The target is a bacterial ester cyclase.

Target sequence: MSLDENREVVRLYSDELWGAGRIELIEQLFAPDFVDRHPDAIPDRPPGRKGIKHDVERVRGMFPDFAMKTEEIICEDDRAGLFWSATASQAATGKQITMSGMQIFRLRDGQIVERWSVFDRAGVMRQLGAG

Starting minibinder sequence: MNKYEKIYKKRFPKNTDLVRKILEAADEGDIDKLKELVKEAAGEEDGEELANLISFIILFDGDYEYFAEMLEENQ

Predicted starting complex, target first:
Amino acid sequence: MSLDENREVVRLYSDELWGAGRIELIEQLFAPDFVDRHPDAIPDRPPGRKGIKHDVERVRGMFPDFAMKTEEIICEDDRAGLFWSATASQAATGKQITMSGMQIFRLRDGQIVERWSVFDRAGVMRQLGAG
Amino acid sequence: MNKYEKIYKKRFPKNTDLVRKILEAADEGDIDKLKELVKEAAGEEDGEELANLISFIILFDGDYEYFAEMLEENQ
Repeated sequence: MSLDENREVVRLYSDELWGAGRIELIEQLFAPDFVDRHPDAIPDRPPGRKGIKHDVERVRGMFPDFAMKTEEIICEDDRAGLFWSATASQAATGKQITMSGMQIFRLRDGQIVERWSVFDRAGVMRQLGAG
Repeated sequence: MNKYEKIYKKRFPKNTDLVRKILEAADEGDIDKLKELVKEAAGEEDGEELANLISFIILFDGDYEYFAEMLEENQ
């Protein structure tokens, strides 16, 4: 699998799956044995691909104006890194929330098989008036 | 009542039933219920802060525990 193919998978993940809500891409972008290394904060979050669908539907369902920007993609061997930023508006107040984060992916045959994620929770907490 | 439920009920003493519903929906991953609860919160005096809690729950996959701990640390 070429580095260009892995970069395109990550671009589609960011720009199309998250950025445009193209849920149908999940089976193209993620392997059937995909493992999300993200800690489960909700007891009922589905594992694997279904968890990805749950995440996208959760965020975009609550924030219809959710917008995600690919800041950087780096690829080496079977690994890729993504740095992203995003905005969403809180309907109750009109306040715009900005956030950023990073993922590392492991890929196999043009599909994501593992994902690790880090998010700037403290930054969002400060914007929401708790910090 | 768990530690976090106590923190939130102390923070929102006029909305304890709504707080309970929010935390239960978060524990269950019930996104549709959380969307309904943001509308219910809009009619309340503390509506903006309750909407902030729900927004954080949605963005960070039910992590109302982190939100509560940051509230306590900044008191």

All structures and binding effects here are computed predictions, not experimental measurements.

Round 1 mutates the binder's leucine 34 to tyrosine, asparagine 52 to leucine and aspartate 63 to tyrosine. The variant is inferior by the score, so the starting design remains the running best. No reliable pose emerges. Losing Asn52's hydrogen bonds or Asp63's salt bridge to target Arg121 may contribute.

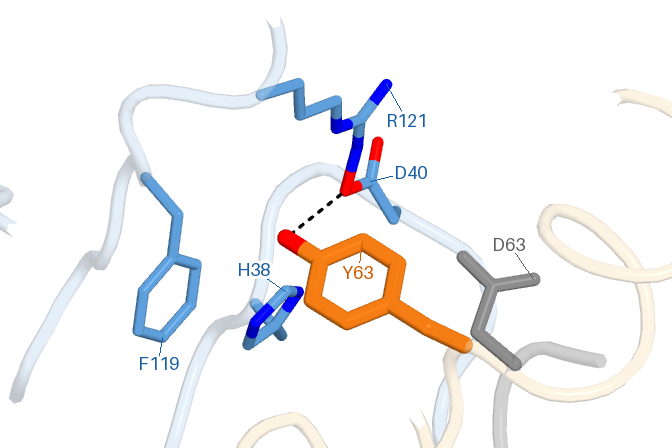
Aspartate 63 to tyrosine near target Phe119 and Arg121, with the old side chain gray, the new one orange and target residues blue. Each close-up shows one of several predicted models, with close polar atoms joined by dashes; only those that persist from model to model count as bonds in the text.

Round 2 changes serine 55 to tryptophan, a predicted loss, and is dropped. The serine rests against target Phe63 and hydrogen-bonds to target Gln90. The variant cannot be placed confidently, but a bulky indole probably crowds this spot.

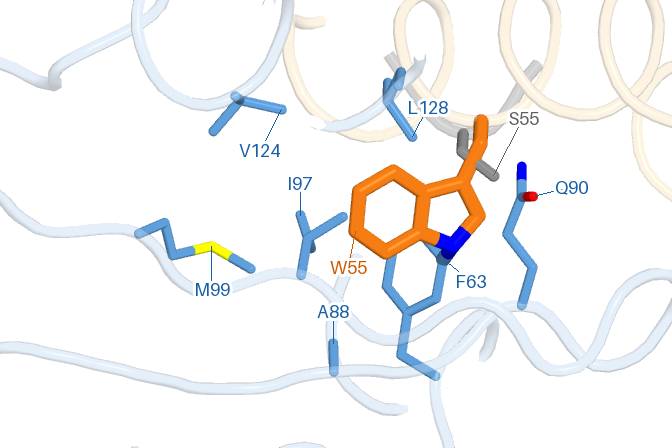
Serine 55 to tryptophan among target Phe63, Gln90 and Ile97.

Round 3 combines glutamate 28 to asparagine, glutamate 48 to tryptophan and asparagine 74 to histidine. This design is less likely to bind, by the model, and is set aside. Of the original residues, only Glu48 has a firm contact, with target Thr93. The new pose is uncertain, and the contacts do not explain the loss.

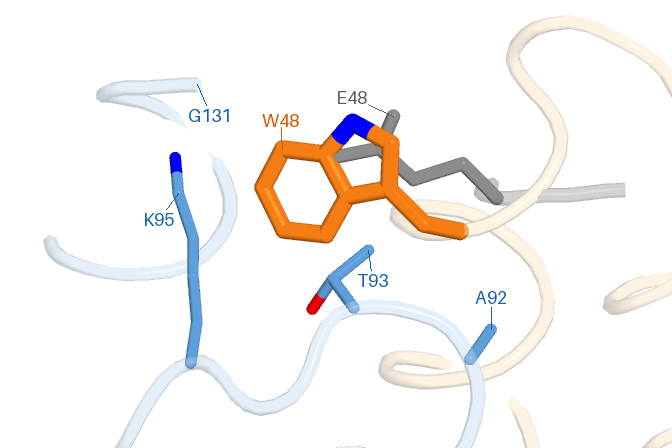
Glutamate 48 to tryptophan beside target Thr93 and Lys95.

Round 4 takes asparagine 52 to leucine, phenylalanine 60 to tyrosine and asparagine 74 to glutamine. It is about level by the score, and the running best stands. Binder Leu52 trades hydrogen bonds for added packing on target Phe63, Lys95 and Ile97. Binder Tyr60 loses target Val124, while binder Gln74 bonds to the backbone of target Met125. The pose shifts, and gains and losses appear to cancel.

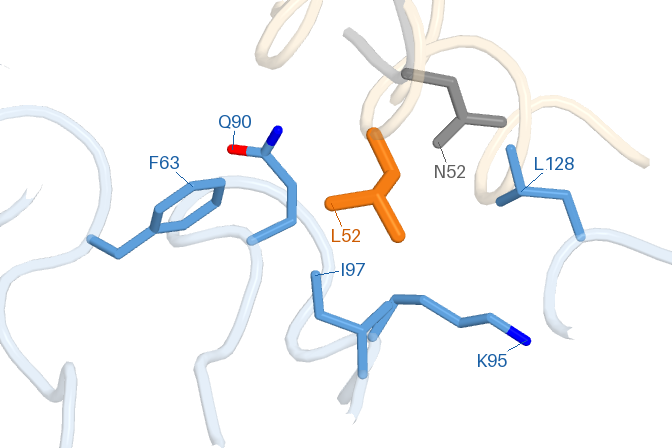
Asparagine 52 to leucine with target Phe63, Gln90, Lys95 and Leu128.

Round 5 changes glycine 29 to valine, serine 55 to histidine and aspartate 61 to glutamine. The set is predicted to destabilize the complex and is discarded. Neutral glutamine cannot reproduce Asp61's salt bridges to target Arg45 and Arg58, and position 55 again gains bulk. Either could matter, though there is no dependable pose to inspect.

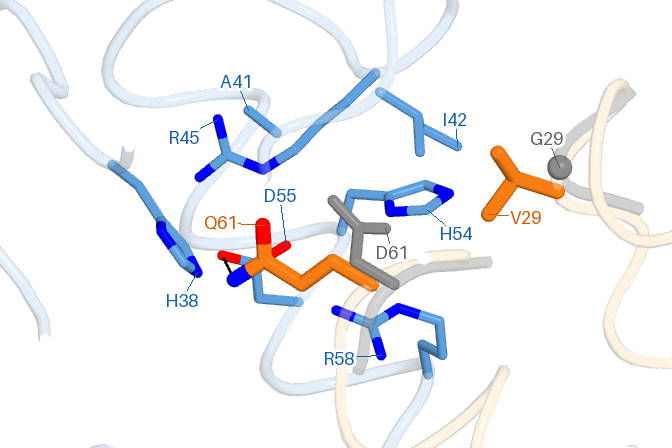
Aspartate 61 to glutamine and glycine 29 to valine near target Arg45, His54 and Arg58.

Round 6 mutates asparagine 52 to aspartate. A predicted gain makes this the running best. The aspartate keeps the hydrogen bond to target Gln90 and the packing on target Leu128, but gives up the bond to that leucine's backbone. Both it and binder Glu48 now form salt bridges with target Lys95, which plausibly accounts for the gain.

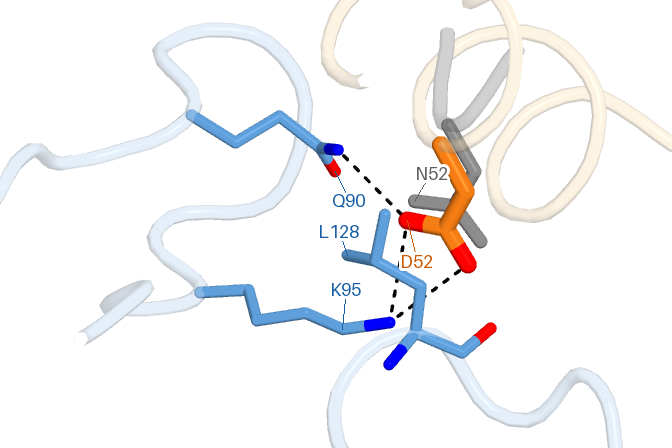
Asparagine 52 to aspartate with target Gln90, Lys95 and Leu128.

Round 7 changes glycine 29 to arginine, valine 38 to glutamate and aspartate 52 back to asparagine. The result is superior by the score, and all three carry forward. Binder Glu38 lies against target Met62 and Ala92, where valine only grazes the alanine. Binder Arg29 just brushes target Ile42 and His54. The restored Asn52 hydrogen-bonds to target Gln90, Lys95 and the Leu128 backbone, so the lysine stays engaged. Binder Asp61 also gains a hydrogen bond to target His54. No single mutation can take the credit.

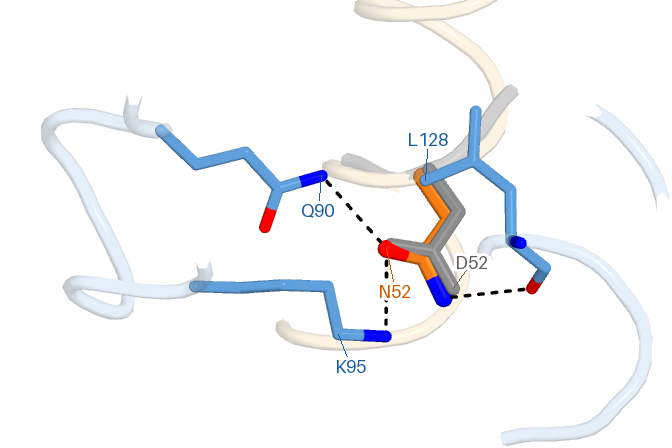
Aspartate 52 to asparagine with target Gln90, Lys95 and Leu128.

Round 8 brings isoleucine 31 to phenylalanine, glutamate 38 to isoleucine and glycine 43 to aspartate. It is a predicted loss and is not kept. Binder Phe31 adds contact with target His54, Ile38 retains the glutamate's partners, and Asp43 makes no lasting contact. However, binder Ser55 and Ile58 both lose their packing on target Phe63, a possible cause.

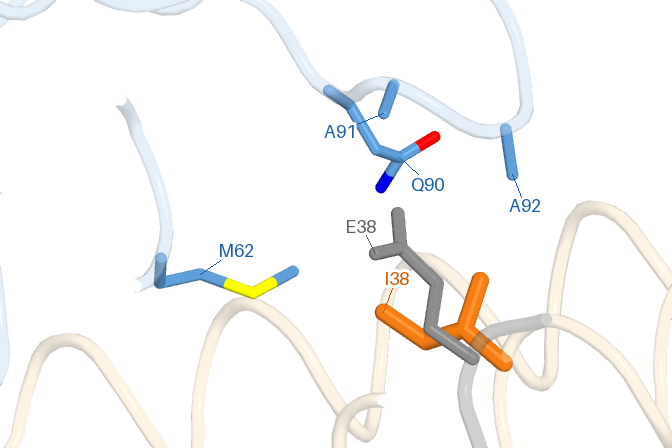
Glutamate 38 to isoleucine beside target Met62 and Ala92.

Round 9 mutates isoleucine 58 to aspartate, phenylalanine 60 to glutamine and aspartate 61 to glycine. The variant is far less likely to bind, by the model, and is dropped. It has no trustworthy pose. The mutations remove the side chains covering target Met62, Phe63, Phe119 and Val124, along with a salt bridge to target Arg58, probably dismantling much of the interface core.

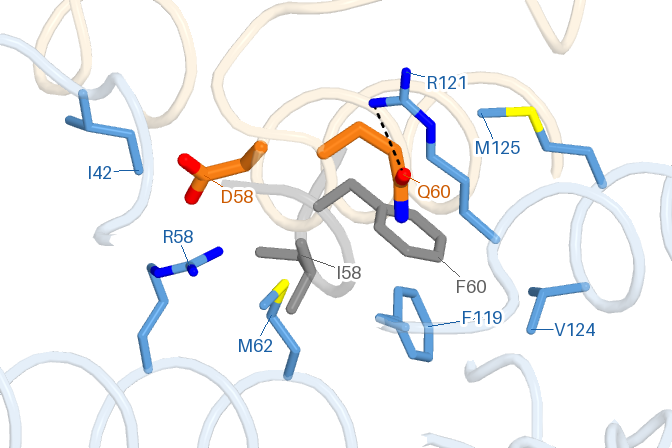
Phenylalanine 60 to glutamine and isoleucine 58 to aspartate near target Arg58, Met62 and Phe119.

Round 10 pairs phenylalanine 56 to valine with methionine 70 to phenylalanine. The pair is predicted to stabilize the complex greatly and gives the new running best. Binder Phe56 touches target Arg121, Val124, Met125 and Leu128, whereas valine keeps only the leucine. Binder Phe70 holds target Met125 and adds Arg126, binder Phe60 gains target Met125, and binder Leu71 reaches target Gly129. Relocating the aromatic bulk may seat this target helix better, though neither mutation is tested alone.

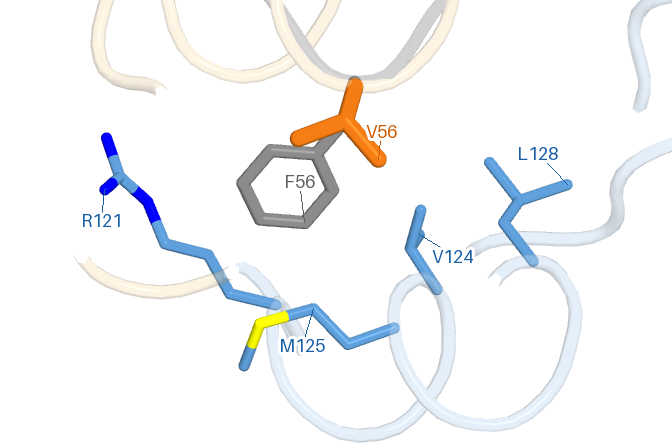
Phenylalanine 56 to valine with target Val124, Met125 and Leu128.

Round 11 changes isoleucine 31 to tryptophan and phenylalanine 60 to alanine. A large predicted loss leaves the running best in place. Binder Phe60 fits against target Phe119, Arg121, Val124 and Met125, a surface alanine scarcely reaches. Binder Trp31 adds target Met62, but binder Lys35 loses its hold there. The missing ring is a likely cause, although not an isolated one.

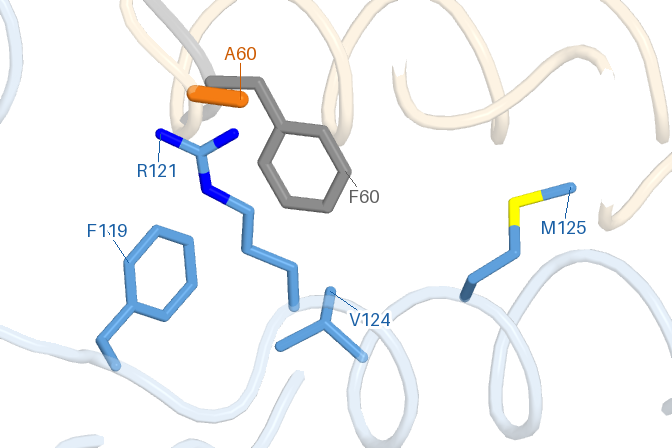
Phenylalanine 60 to alanine with target Phe119, Arg121, Val124 and Met125.

Round 12 combines leucine 59 to aspartate, aspartate 61 to leucine and tyrosine 66 to tryptophan. The design is far inferior by the score and is discarded. Its placement is uncertain. In the earlier pose, binder Asp59 would bury a charge against target Phe63, Ile97 and Met99, while binder Leu61 would forfeit polar bonds to target His54 and Arg58.

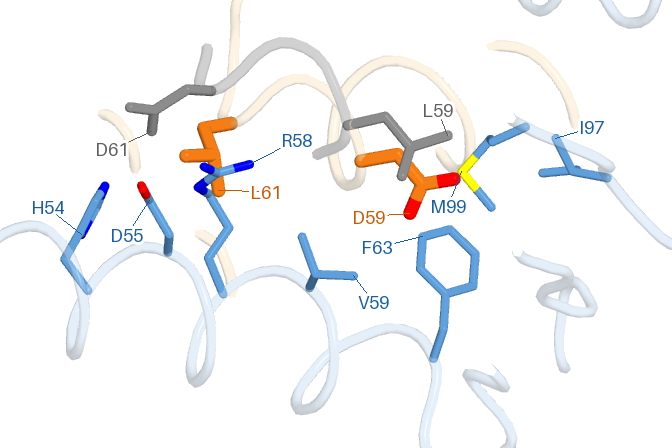
Leucine 59 to aspartate and aspartate 61 to leucine, laid onto the earlier pose, near target Arg58, Phe63 and Ile97.

Round 13 mutates tyrosine 66 to glutamate. This variant is more likely to bind, by the model, and becomes the running best. Glutamate preserves the contact with target Met125 and adds a salt bridge to target Arg121. The benefit seems to come from pairing a charge without sacrificing packing.

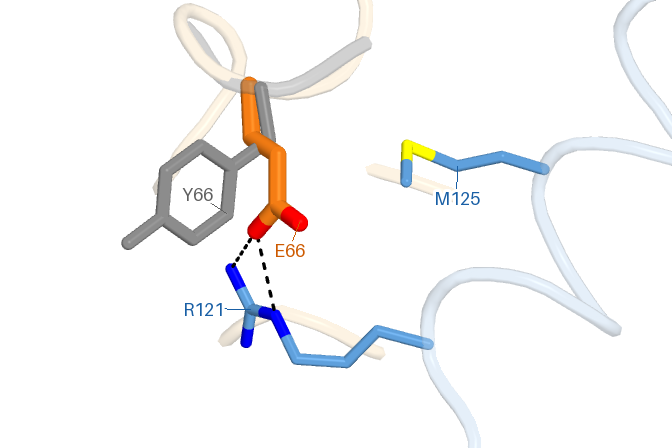
Tyrosine 66 to glutamate beside target Arg121 and Met125.

Round 14 changes glutamate 38 to aspartate and isoleucine 54 to valine. Predicted binding is essentially unchanged, and neither is kept. The shorter Asp38 loses hydrogen bonds to the backbone of target Ala91 and Ala92, while binder position 54 only skims target Met62 either way. Binder Glu48 gains target Thr93, but the contacts do not clearly explain the tolerance.

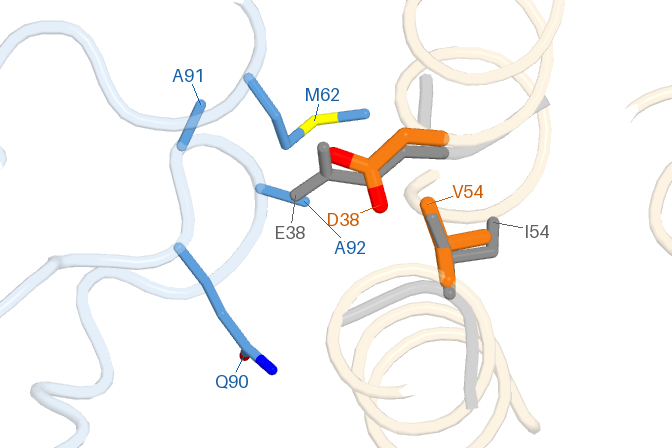
Glutamate 38 to aspartate and isoleucine 54 to valine near target Met62, Ala91 and Ala92.

Round 15 takes leucine 59 to asparagine. It is predicted to destabilize the complex severely and is dropped. No convincing pose results. Leucine nestles against target Phe63, Ile97 and Met99, and since asparagine is similar in size but polar, this patch appears to need a hydrophobic partner.

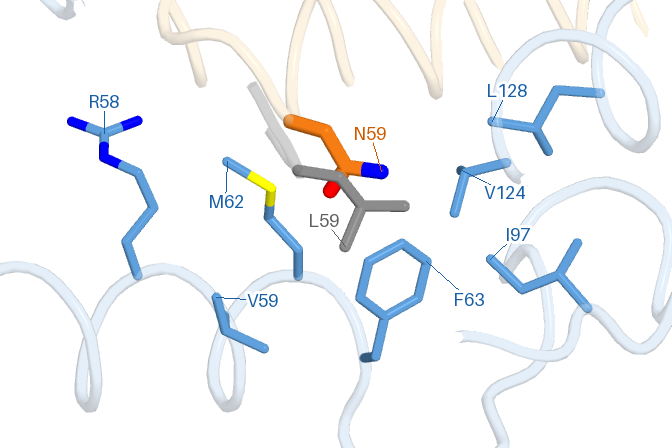
Leucine 59 to asparagine among target Val59, Phe63 and Ile97.

Round 16 mutates lysine 35 to tryptophan, asparagine 52 to alanine and phenylalanine 70 to tyrosine. The variant is inferior by the score, so the running best holds. Binder Trp35 loses the hydrogen bond to the backbone of target Gly61, Ala52 retains only packing on target Leu128, and Tyr70 leaves target Gly129. Binder Glu38's backbone bonds also vanish, suggesting a cumulative cost in polar contacts.

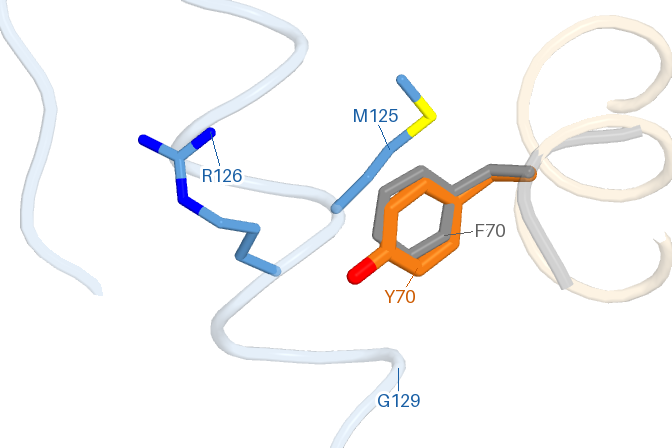
Phenylalanine 70 to tyrosine with target Met125, Arg126 and Gly129.

Round 17 changes isoleucine 58 to arginine, a predicted loss that is not carried forward. The backbone hydrogen bond to target Arg58 and contact with target Met62 survive, but packing on target Arg58 and Phe63 disappears. A flexible, charged side chain apparently covers this surface less well than a branched hydrocarbon.

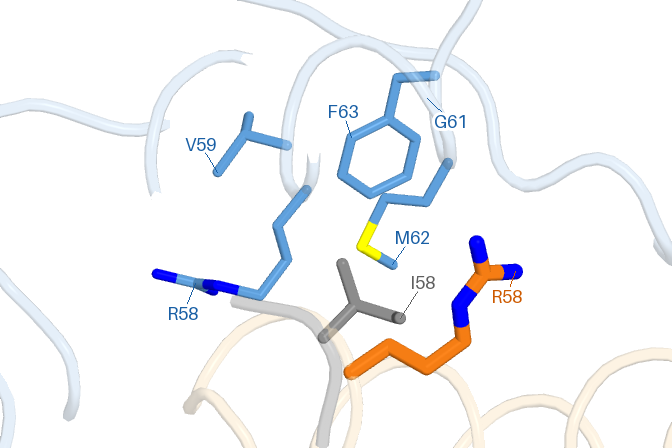
Binder isoleucine 58 to arginine near target Arg58, Met62 and Phe63.

Round 18 combines lysine 35 to glutamate, asparagine 52 to glutamine and phenylalanine 70 to tyrosine. The design is far less likely to bind, by the model, and is set aside. Binder Tyr70 keeps the phenylalanine's partners, but Glu35 and Gln52 lose their predecessors' hydrogen bonds, and binder Glu38 loses its own. Glutamine retains the amide, so length may matter at position 52. The contacts leave unclear why this loss exceeds that of round 16.

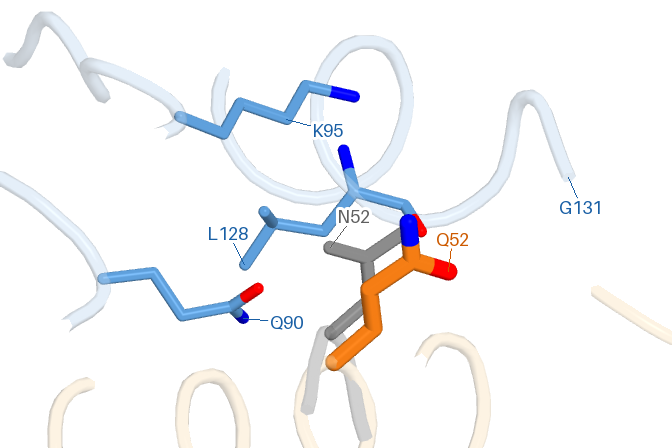
Asparagine 52 to glutamine with target Gln90, Lys95 and Leu128.

The overall best is the design from round 13, far superior to the start by the score and with a confidently predicted interface. It carries glycine 29 to arginine, valine 38 to glutamate, phenylalanine 56 to valine, tyrosine 66 to glutamate and methionine 70 to phenylalanine.

Final sequence: MNKYEKIYKKRFPKNTDLVRKILEAADERDIDKLKELEKEAAGEEDGEELANLISVIILFDGDYEEFAEFLEENQ

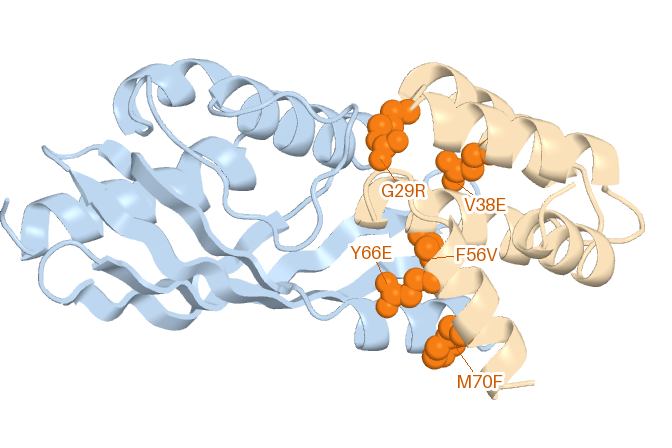
The final complex, with the target pale blue, the binder pale orange and side chains that differ from the start as orange spheres.

The predictions favor a hydrophobic binder core: Ile58 against target Met62 and Phe63, Leu59 against target Phe63, Ile97 and Met99, and an aromatic ring at 60 against target Phe119 and Arg121. Along the target helix bearing Met125 and Leu128, they favor binder Val56 and Phe70 together.

Around that core, they favor a small serine at binder position 55, asparagine or aspartate at 52 facing target Gln90 and Lys95, and glutamate at 66 facing target Arg121. Binder Asp61 and Asp63, paired with target arginines, and binder Lys35 also look worth keeping, though that evidence comes only from combined mutations. The changes to avoid, by the model, are polar or charged side chains at binder positions 58 and 59, bulk at 55 and, probably, removal of the ring at 60.